A methionine sits in a loop of the target, beside a helix bearing leucines, glutamates and a lysine. The target is a dinitrogenase iron-molybdenum cofactor biosynthesis domain-containing protein from Bacillota, and the binder is an antibody Fv.

Target: MKIALTLNGNTLESKVSDNYDTYQYLLVVSLPDMSSDIITKSETSSAKTVAQEIINLNCEGIITGKFHSQEAFDILADACVTRYLGVGYTGLEALELMNKRSLPLIRNFEGTNGCSGDHH

Starting design: VH: QITLKESGPTLVKPTQTLTLTCTFSGFSHGISHMTVSWIRQPPGKALEWLASIDDDDDEYNNPSLKSRLTVTKDTSKNQVVLTMTNMDPVDTATYYCARLLGFFMEIYWYDIWGQGTLVTVSS VL: DIQMTQSPSSLSTSVGDRVTITCRASQDISKSLAWYQQKPGKAPKLLIYAASNLRSGVASRFSGSGSGTDFTFTISSLQPEDVATYFCQQSSGYRATFGQGTKLEIK

In silico complex, binder last:
């Protein structure tokens, strides 16, 4: 199982990014073995191209902050990449909460006032 | 930066009840989502897990200590409290509180430890 | 219960030497193994979690490897500040089991 995280630093002990679109680091974690890879951000990276890369890496979910790109949100949602709100947590804390089903979902574009997301 | 600090008595007489408090500070969320453990270390010996309290406030105790242990969480004060009854000189140890992180209920570690408090049980 | 067998129990070596400490679990624990450093009078300090993940702020000379039952902790080039006792730890649910420790000294 692969989970993407947008973080303020290059380790899982770093805080989750407040905003998907302006993340500093993207990590992909393989579970349960906890191996991680840093995905290099290029000068041509955009909210859309990052979403596609997350899909191409076969990530089942992403832990991040608010989305400001409707297109990036829709790309991830259409590919069934679950979106978790991890703001205020480190990557490790958010991963634990996700595993316990205690991490909120980002069900709507804006990610601020949406109802709890799909439960299917 | 999250920090933990143990507080309580440093000297206890045999048969008395020990109460230790672990106080959390330096975090954005309350402690309700945290799993916290009490761990002791007798002088010169290995660490021994005593008890844990999880995010559902379910308590898990070391079976070798029977029902001598109670752990409670007070989220309004950001505290976790250990009560250990019928203290004996063999219970002399440094007592730590620590936060447990884990994934898939299978991979666990203690990422944050308190400084520890030495408790001596002596007549 | 899962037993952890840590070796050696003590080690004395020179600055710059490679140090290797092992832990063996009595049954498959996947990657649920952590390594700690403890200096006298101090709390344990987490160095490595989930067998091989280096904690942020820990020097890169420290590493861990293994899965299943056999785990290795390595200091690639021993430094004076590395004098300490080192422990492995696993958890079965919330029941933690610690190795007896390896006391590391510089001769």
């Amino acid at each position: 199982m692969k989970i993407a995280l947008t973080l303020n630093g290059n380790t899982l002990e770093s805080k989750v990014s407040d905003n998907y679109d302006t993340y500093q680091y993207l990590l992909v974690v393989s579970l349960p073995d906890m191996s991680s890879d840093i995905i290099t951000k290029s000068e041509t990276s955009s909210a859309k191209t990052v979403a596609q890369e997350i899909i191409n890496l076969n990530c089942e979910g992403i832990i991040t902050g608010k989305f400001h790109s409707q297109e990036a949100f829709d790309i991830l949602a259409d590919a069934c990449v679950t979106r978790y709100l991890g703001v205020g947590y480190t990557g490790l804390e958010a991963l634990e909460l996700m595993n316990k089903r205690s991490l909120p979902l980002i069900r709507n574009f804006e990610g601020t006032n949406g109802c709890s997301g799909d439960h299917h | 930066q999250i920090t933990l600090k143990e507080s309580g008595p440093t000297l206890v007489k045999p048969t008395q009840t020990l109460t230790l408090t672990c106080t959390f500070s330096g975090f954005s969320h309350g402690i309700s989502h945290m799993t916290v453990s009490w761990i002791r270390q007798p002088p010169g010996k290995a660490l021994e897990w005593l008890a844990s309290i999880d995010d559902d406030d379910d308590e898990y105790n070391n079976p070798s200590l029977k029902s001598r242990l109670t752990v409670t969480k007070d989220t309004s004060k950001n505290q976790v409290v250990l009560t250990m009854t019928n203290m004996d000189p063999v219970d002399t140890a440094t007592y730590y509180c620590a936060r447990l992180l884990g994934f898939f209920m299978e991979i666990y570690w203690y990422d944050i430890w308190g400084q520890g408090t030495l408790v001596t049980v002596s007549s | 219960d899962i037993q952890m067998t840590q070796s050696p129990s003590s080690l004395s070596t020179s600055v710059g030497d490679r140090v290797t400490i092992t832990c063996r679990a009595s049954q498959d624990i996947s990657k649920s193994l952590a390594w700690y450093q403890q200096k006298p009078g101090k709390a344990p300090k987490l160095l490595i979690y989930a067998a091989s993940n280096l904690r942020s702020g820990v020097a890169s000379r420290f590493s861990g490897s293994g899965s299943g039952t056999d785990f290795t902790f390595t200091i690639s080039s021993l430094q004076p500040e590395d004098v300490a006792t080192y422990f492995c730890q696993q958890s079965s649910g919330y029941r933690a089991t610690f190795g007896q420790g390896t006391k590391l000294e510089i001769k």

All structures and binding effects here are computed, not measured, and may be mistaken. Binder residues are labelled heavy-chain or light-chain and numbered sequentially along each chain; unlabelled residues are the target's. Each variant is compared with its parent, the best design so far.

## Variant 1

Would heavy-chain H33L with light-chain N53K be expected to raise or lower binding?

Prediction: Raise it, most likely. Heavy-chain L33 rests against L97 as the histidine does, and may suit that nonpolar neighbour better. Light-chain K53 retains the asparagine's hydrogen bond to the M34 backbone, while heavy-chain G102 loses its backbone hydrogen bond to E96. Neither change can be credited alone; both carry forward.

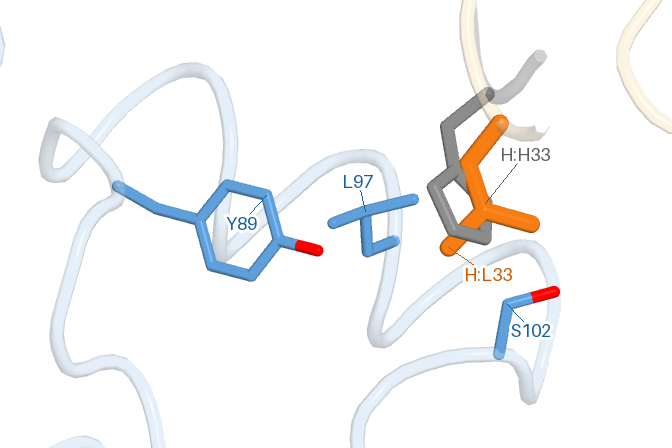
Heavy-chain H33L, with the old side chain gray, the new one orange, and target Y89, L97 and S102 blue. In every panel, a dashed line is a polar contact in that particular model; the text follows the consensus of the predictions, so the two can differ.

## Variant 2

With heavy-chain G102K and F104H plus light-chain R55H, would the binder lose grip?

Prediction: Yes, its grip would loosen sharply. In the parent, heavy-chain G102 grazes E96, heavy-chain F104 lies against M1, L31 and N99, and light-chain R55 forms a salt bridge with E13. The variant cannot be placed reliably, so lost nonpolar contact and charge pairing are only possible causes. The parent stays.

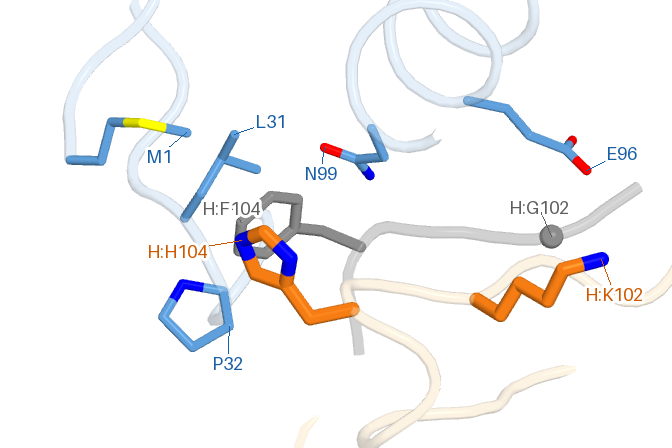
Heavy-chain F104H and G102K with M1, L31, P32, E96 and N99.

## Variant 3

Is heavy-chain H29Y with light-chain Y49V expected to keep, gain or lose binding?

Prediction: Likely to lose a great deal. Heavy-chain H29 hydrogen-bonds to the V87 backbone and leans on G88 and Y89, while light-chain Y49, a framework residue, covers L92. No dependable complex emerges after the changes. Tyrosine might crowd the loop, or valine fall short of L92. Neither is kept.

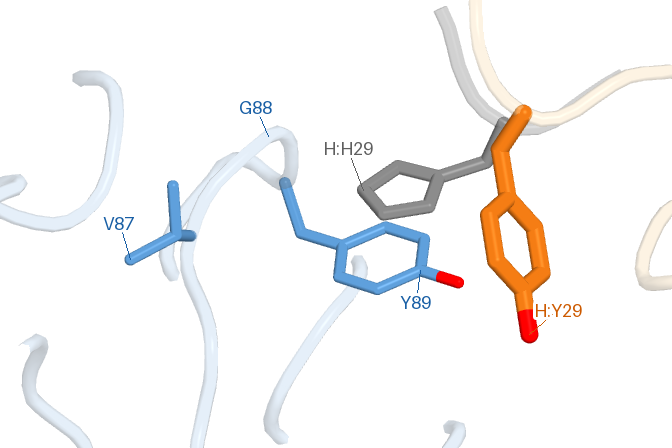
Heavy-chain H29Y, laid onto the parent's pose, with V87, G88 and Y89.

## Variant 4

Would one anticipate light-chain K53L to bind less well than the parent?

Prediction: No, comparable binding is anticipated. This CDR-L2 position gives up its hydrogen bond to the M34 backbone, leaving a glancing contact, while heavy-chain G102 and F103 regain contact with E96. The lost bond seems dispensable or compensated. Lysine stays.

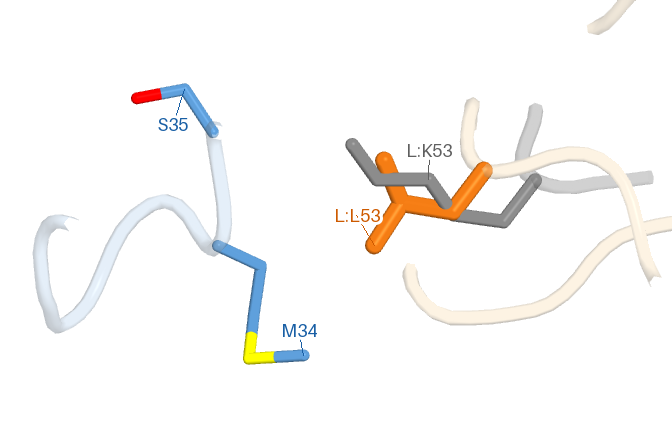
Light-chain K53L with M34 and S35.

## Variant 5

Is heavy-chain M105R and Y110F with light-chain S32N worth synthesizing for tighter binding?

Prediction: Probably not; binding looks unchanged. None of the original residues steadily touches the target, and of the replacements only the arginine brushes it, at N99. Contacts gained from heavy-chain G102 to E96 and heavy-chain F103 to P32 bring no evident benefit. The parent stays.

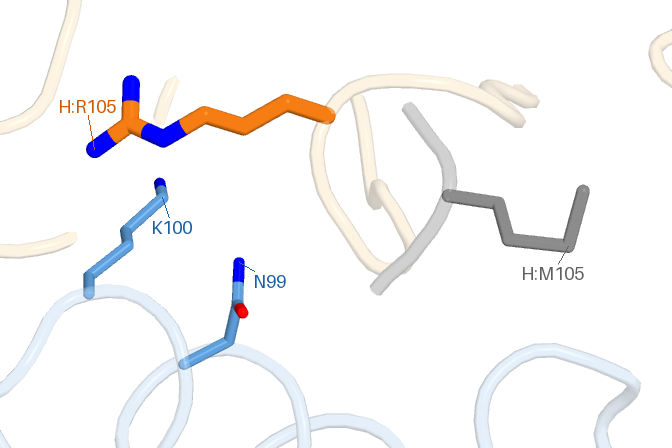
Heavy-chain M105R with N99 and K100, the parent laid onto the new pose.

## Variant 6

Relative to the parent, would heavy-chain R99Y and G102H raise or lower binding?

Prediction: Lower it greatly, most likely. In CDR-H3, heavy-chain R99 forms a salt bridge with E93 that tyrosine cannot reproduce, and histidine adds bulk where glycine skims E96. Either could matter, but the variant's placement is too uncertain to tell. Both are dropped.

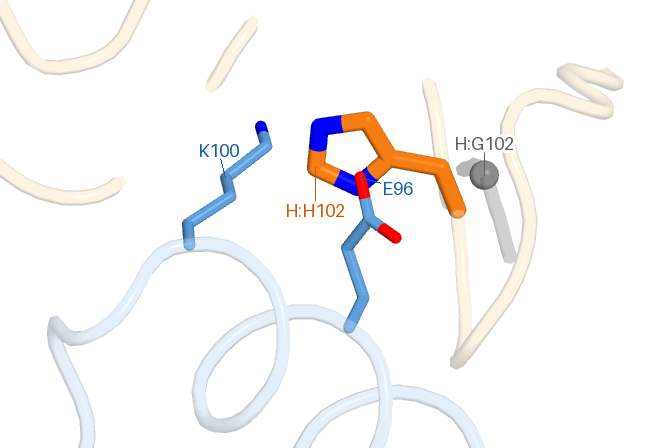
Heavy-chain G102H, laid onto the parent's pose, with E96 and K100.

## Variant 7

If heavy-chain T35V and R99K were combined with light-chain K53F, would the binder lose grip?

Prediction: Yes, its grip would loosen. Heavy-chain K99 keeps the E93 salt bridge but not arginine's packing against it. Light-chain F53 leaves M34, and heavy-chain F103 slips off L31 and L95. Heavy-chain position 35 hardly reaches K100 either way. The loss may have several sources, and the parent stays.

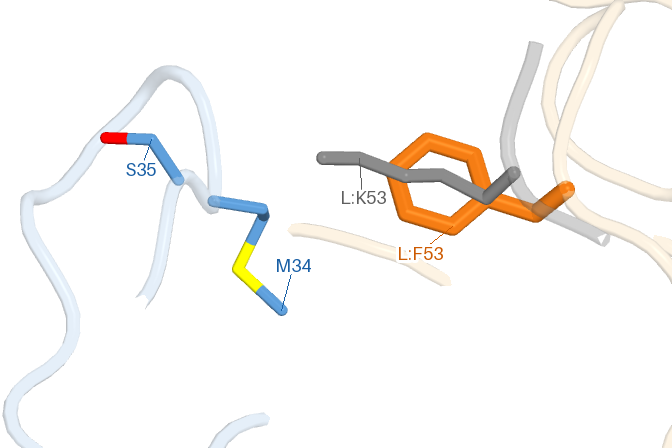
Light-chain K53F with M34 and S35.

## Variant 8

Should heavy-chain D55E and F103K with light-chain Y49L keep, gain or lose binding?

Prediction: Likely to lose it heavily. In the parent, heavy-chain D55 pairs with K100, heavy-chain F103 nestles among L31, M34 and L95, and light-chain Y49 meets L92. The variant finds no convincing fit. A charge in that nonpolar patch is a plausible cause, though not isolated here. Nothing carries forward.

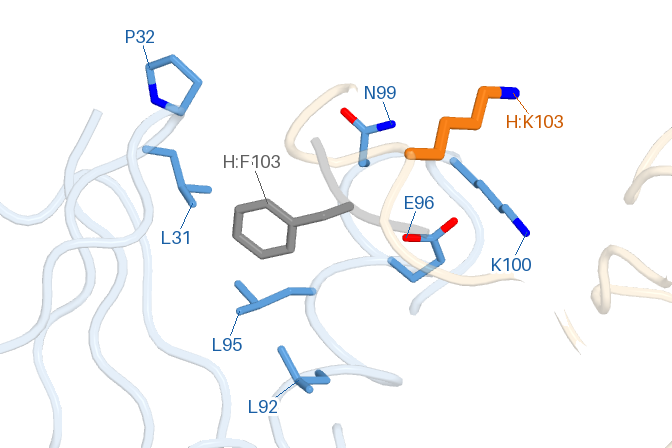
Heavy-chain F103K with target residues including L31, L92, L95 and E96.

## Variant 9

Would one anticipate weaker binding from heavy-chain M105G?

Prediction: No; one would anticipate better binding. The methionine has no steady contact, and glycine only grazes E96 and N99. Elsewhere, heavy-chain L33 reaches S102 and light-chain K53 settles against M34, although heavy-chain D111 nears the like-charged E93. Direct contacts explain little; glycine may let CDR-H3 bend more favorably. This becomes the parent.

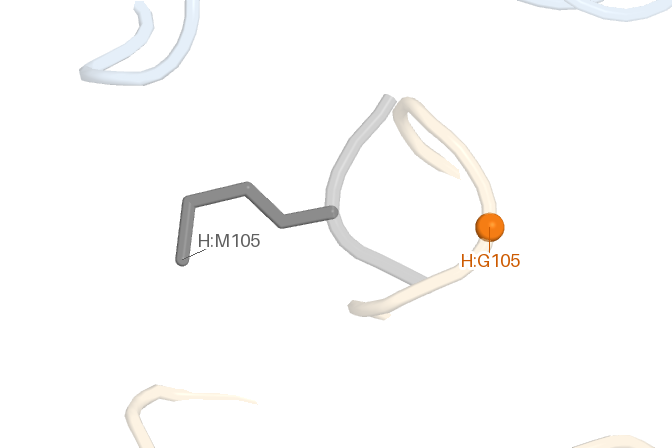
Heavy-chain M105G, the parent laid onto the new pose, with no target residue close enough to draw.

## Variant 10

Is heavy-chain F103R worth making if the goal is tighter binding?

Prediction: No, it probably binds far worse. The parent's phenylalanine presses against L31 and M34, whereas the arginine variant has no reliable bound arrangement. Made alone, this change suggests that the nonpolar patch tolerates a positive charge poorly. Phenylalanine stays.

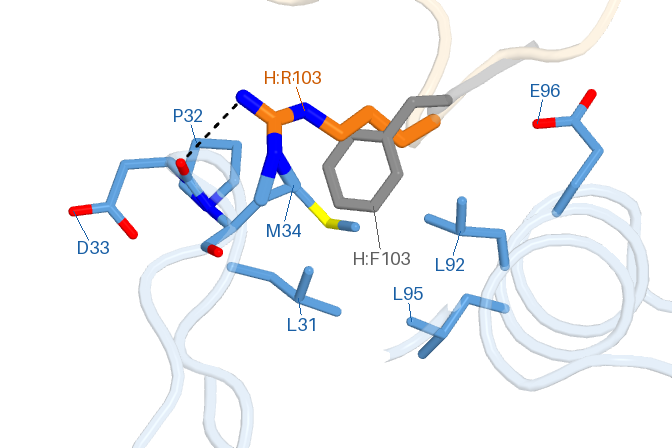
Heavy-chain F103R with target residues including L31, M34, L92 and L95.

## Variant 11

Would heavy-chain L33N and D55P be expected to raise or lower binding?

Prediction: Lower it, most likely by a wide margin. In CDR-H1, asparagine still touches L97 but loses S102. In CDR-H2, proline scarcely reaches K100, and the salt bridge disappears. That lost charge pair, or added polarity beside L97, could be responsible. Neither change is kept.

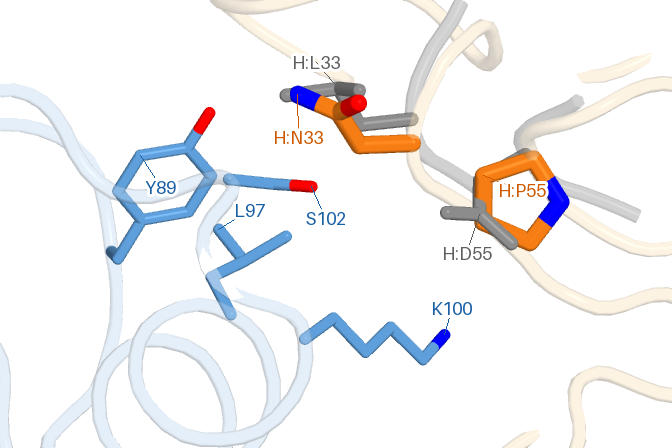
Heavy-chain L33N and D55P with Y89, L97, K100 and S102.

## Variant 12

If heavy-chain S28D, F103Y and F104L were made together, would the binder lose grip?

Prediction: No, its grip would tighten. Heavy-chain D28 sits against G88, which serine only brushes. Heavy-chain Y103 keeps M34, trades L31 for D33, L92 and L95, and hydrogen-bonds to the D33 backbone. Tyrosine plausibly suits a nonpolar patch with a polar rim.

Heavy-chain L104 keeps L31, N99 and a backbone bond to E96, exchanging M1, L95 and M98 for P32. The backbone of heavy-chain G105 now bonds to E96 too, and light-chain Y49 gains M34 and a hydrogen bond to E13. All three changes carry forward, their separate contributions unknown.

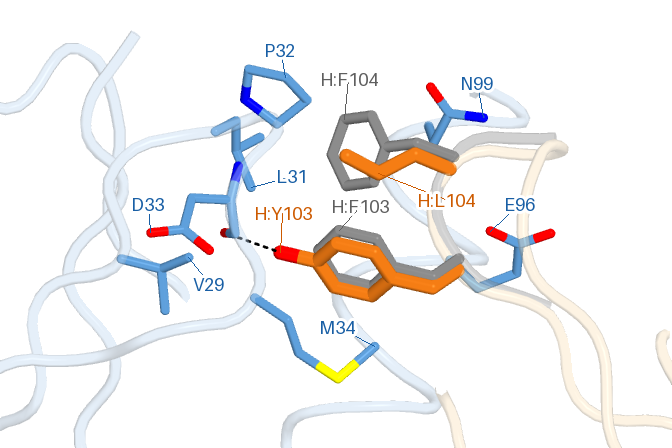
Heavy-chain F103Y and F104L with target residues including L31, P32, D33, M34 and E96.

## Variant 13

Is heavy-chain D55E with light-chain Y49K expected to keep, gain or lose binding?

Prediction: Likely to lose much of it. Glutamate preserves the charge facing K100 but lengthens the side chain, while lysine removes a ring touching E13, M34 and L92. With no trustworthy model of the complex, either remains suspect. The parent stays.

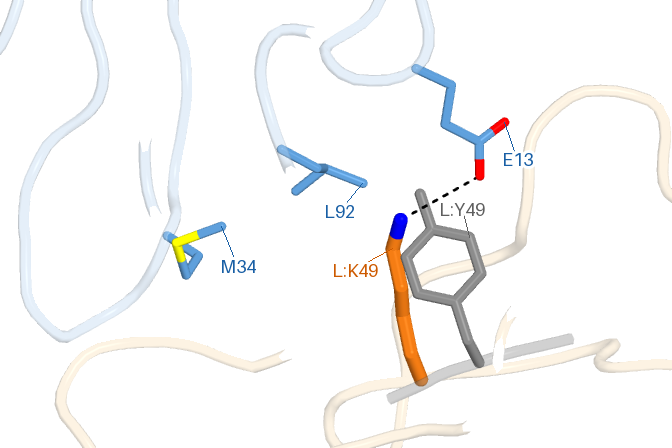
Light-chain Y49K with E13, M34 and L92.

## Variant 14

Would one anticipate heavy-chain F27S with R99S to bind less well than the parent?

Prediction: Yes, much weaker binding is anticipated. Heavy-chain F27 has no steady target contact in this parent, whereas heavy-chain R99 pairs with E93. The variant's position is unresolved. Losing the salt bridge is the simplest explanation, though the phenylalanine may support CDR-H1. Both changes are dropped.

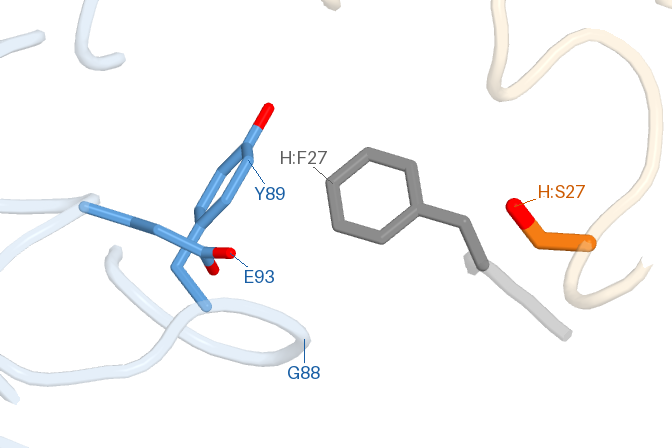
Heavy-chain F27S, laid onto the parent's pose, with G88, Y89 and E93.

## Variant 15

For tighter binding, is heavy-chain Y103S with light-chain Y49A worth synthesizing?

Prediction: No, it probably binds much worse. Both tyrosines lie against M34 and L92, and each supplies a hydrogen bond. Small replacements would presumably leave that surface uncovered, though no credible complex shows it. The parent stays.

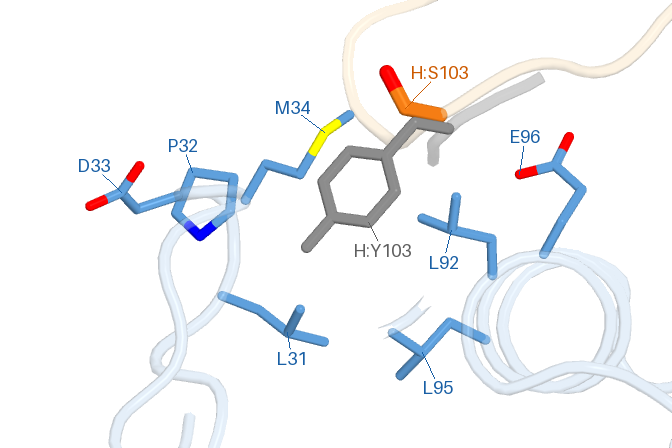
Heavy-chain Y103S, laid onto the parent's pose, with target residues including D33, M34, L92 and L95.

## What the predictions favor

The best design is variant 12, carrying heavy-chain S28D, H33L, F103Y, F104L and M105G with light-chain N53K. It is predicted to bind far better than the start, with moderate confidence in its interface.

Final design: VH: QITLKESGPTLVKPTQTLTLTCTFSGFDHGISLMTVSWIRQPPGKALEWLASIDDDDDEYNNPSLKSRLTVTKDTSKNQVVLTMTNMDPVDTATYYCARLLGYLGEIYWYDIWGQGTLVTVSS VL: DIQMTQSPSSLSTSVGDRVTITCRASQDISKSLAWYQQKPGKAPKLLIYAASKLRSGVASRFSGSGSGTDFTFTISSLQPEDVATYFCQQSSGYRATFGQGTKLEIK

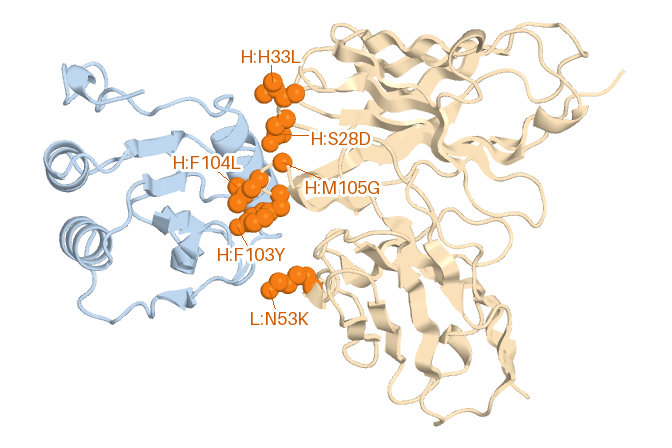
The final complex, target pale blue and binder pale orange, with side chains that differ from the start as orange spheres.

The predictions favor covering the nonpolar surface of L31, M34, L92 and L95 with an aromatic ring at heavy-chain 103, a nonpolar side chain at heavy-chain 104 and tyrosine at light-chain 49. Along the helix, they favor heavy-chain R99 opposite E93, heavy-chain D55 opposite K100, heavy-chain L33 against L97, and glycines at heavy-chain 102 and 105 near E96. Heavy-chain H29 holds the loop from V87 to Y89, while light-chain 53 accepts lysine or leucine.

They argue most directly against a positive charge at heavy-chain 103. Replacing light-chain Y49, enlarging heavy-chain G102 or altering either salt bridge to the helix also looks unfavorable, although those warnings rest on variants with several changes.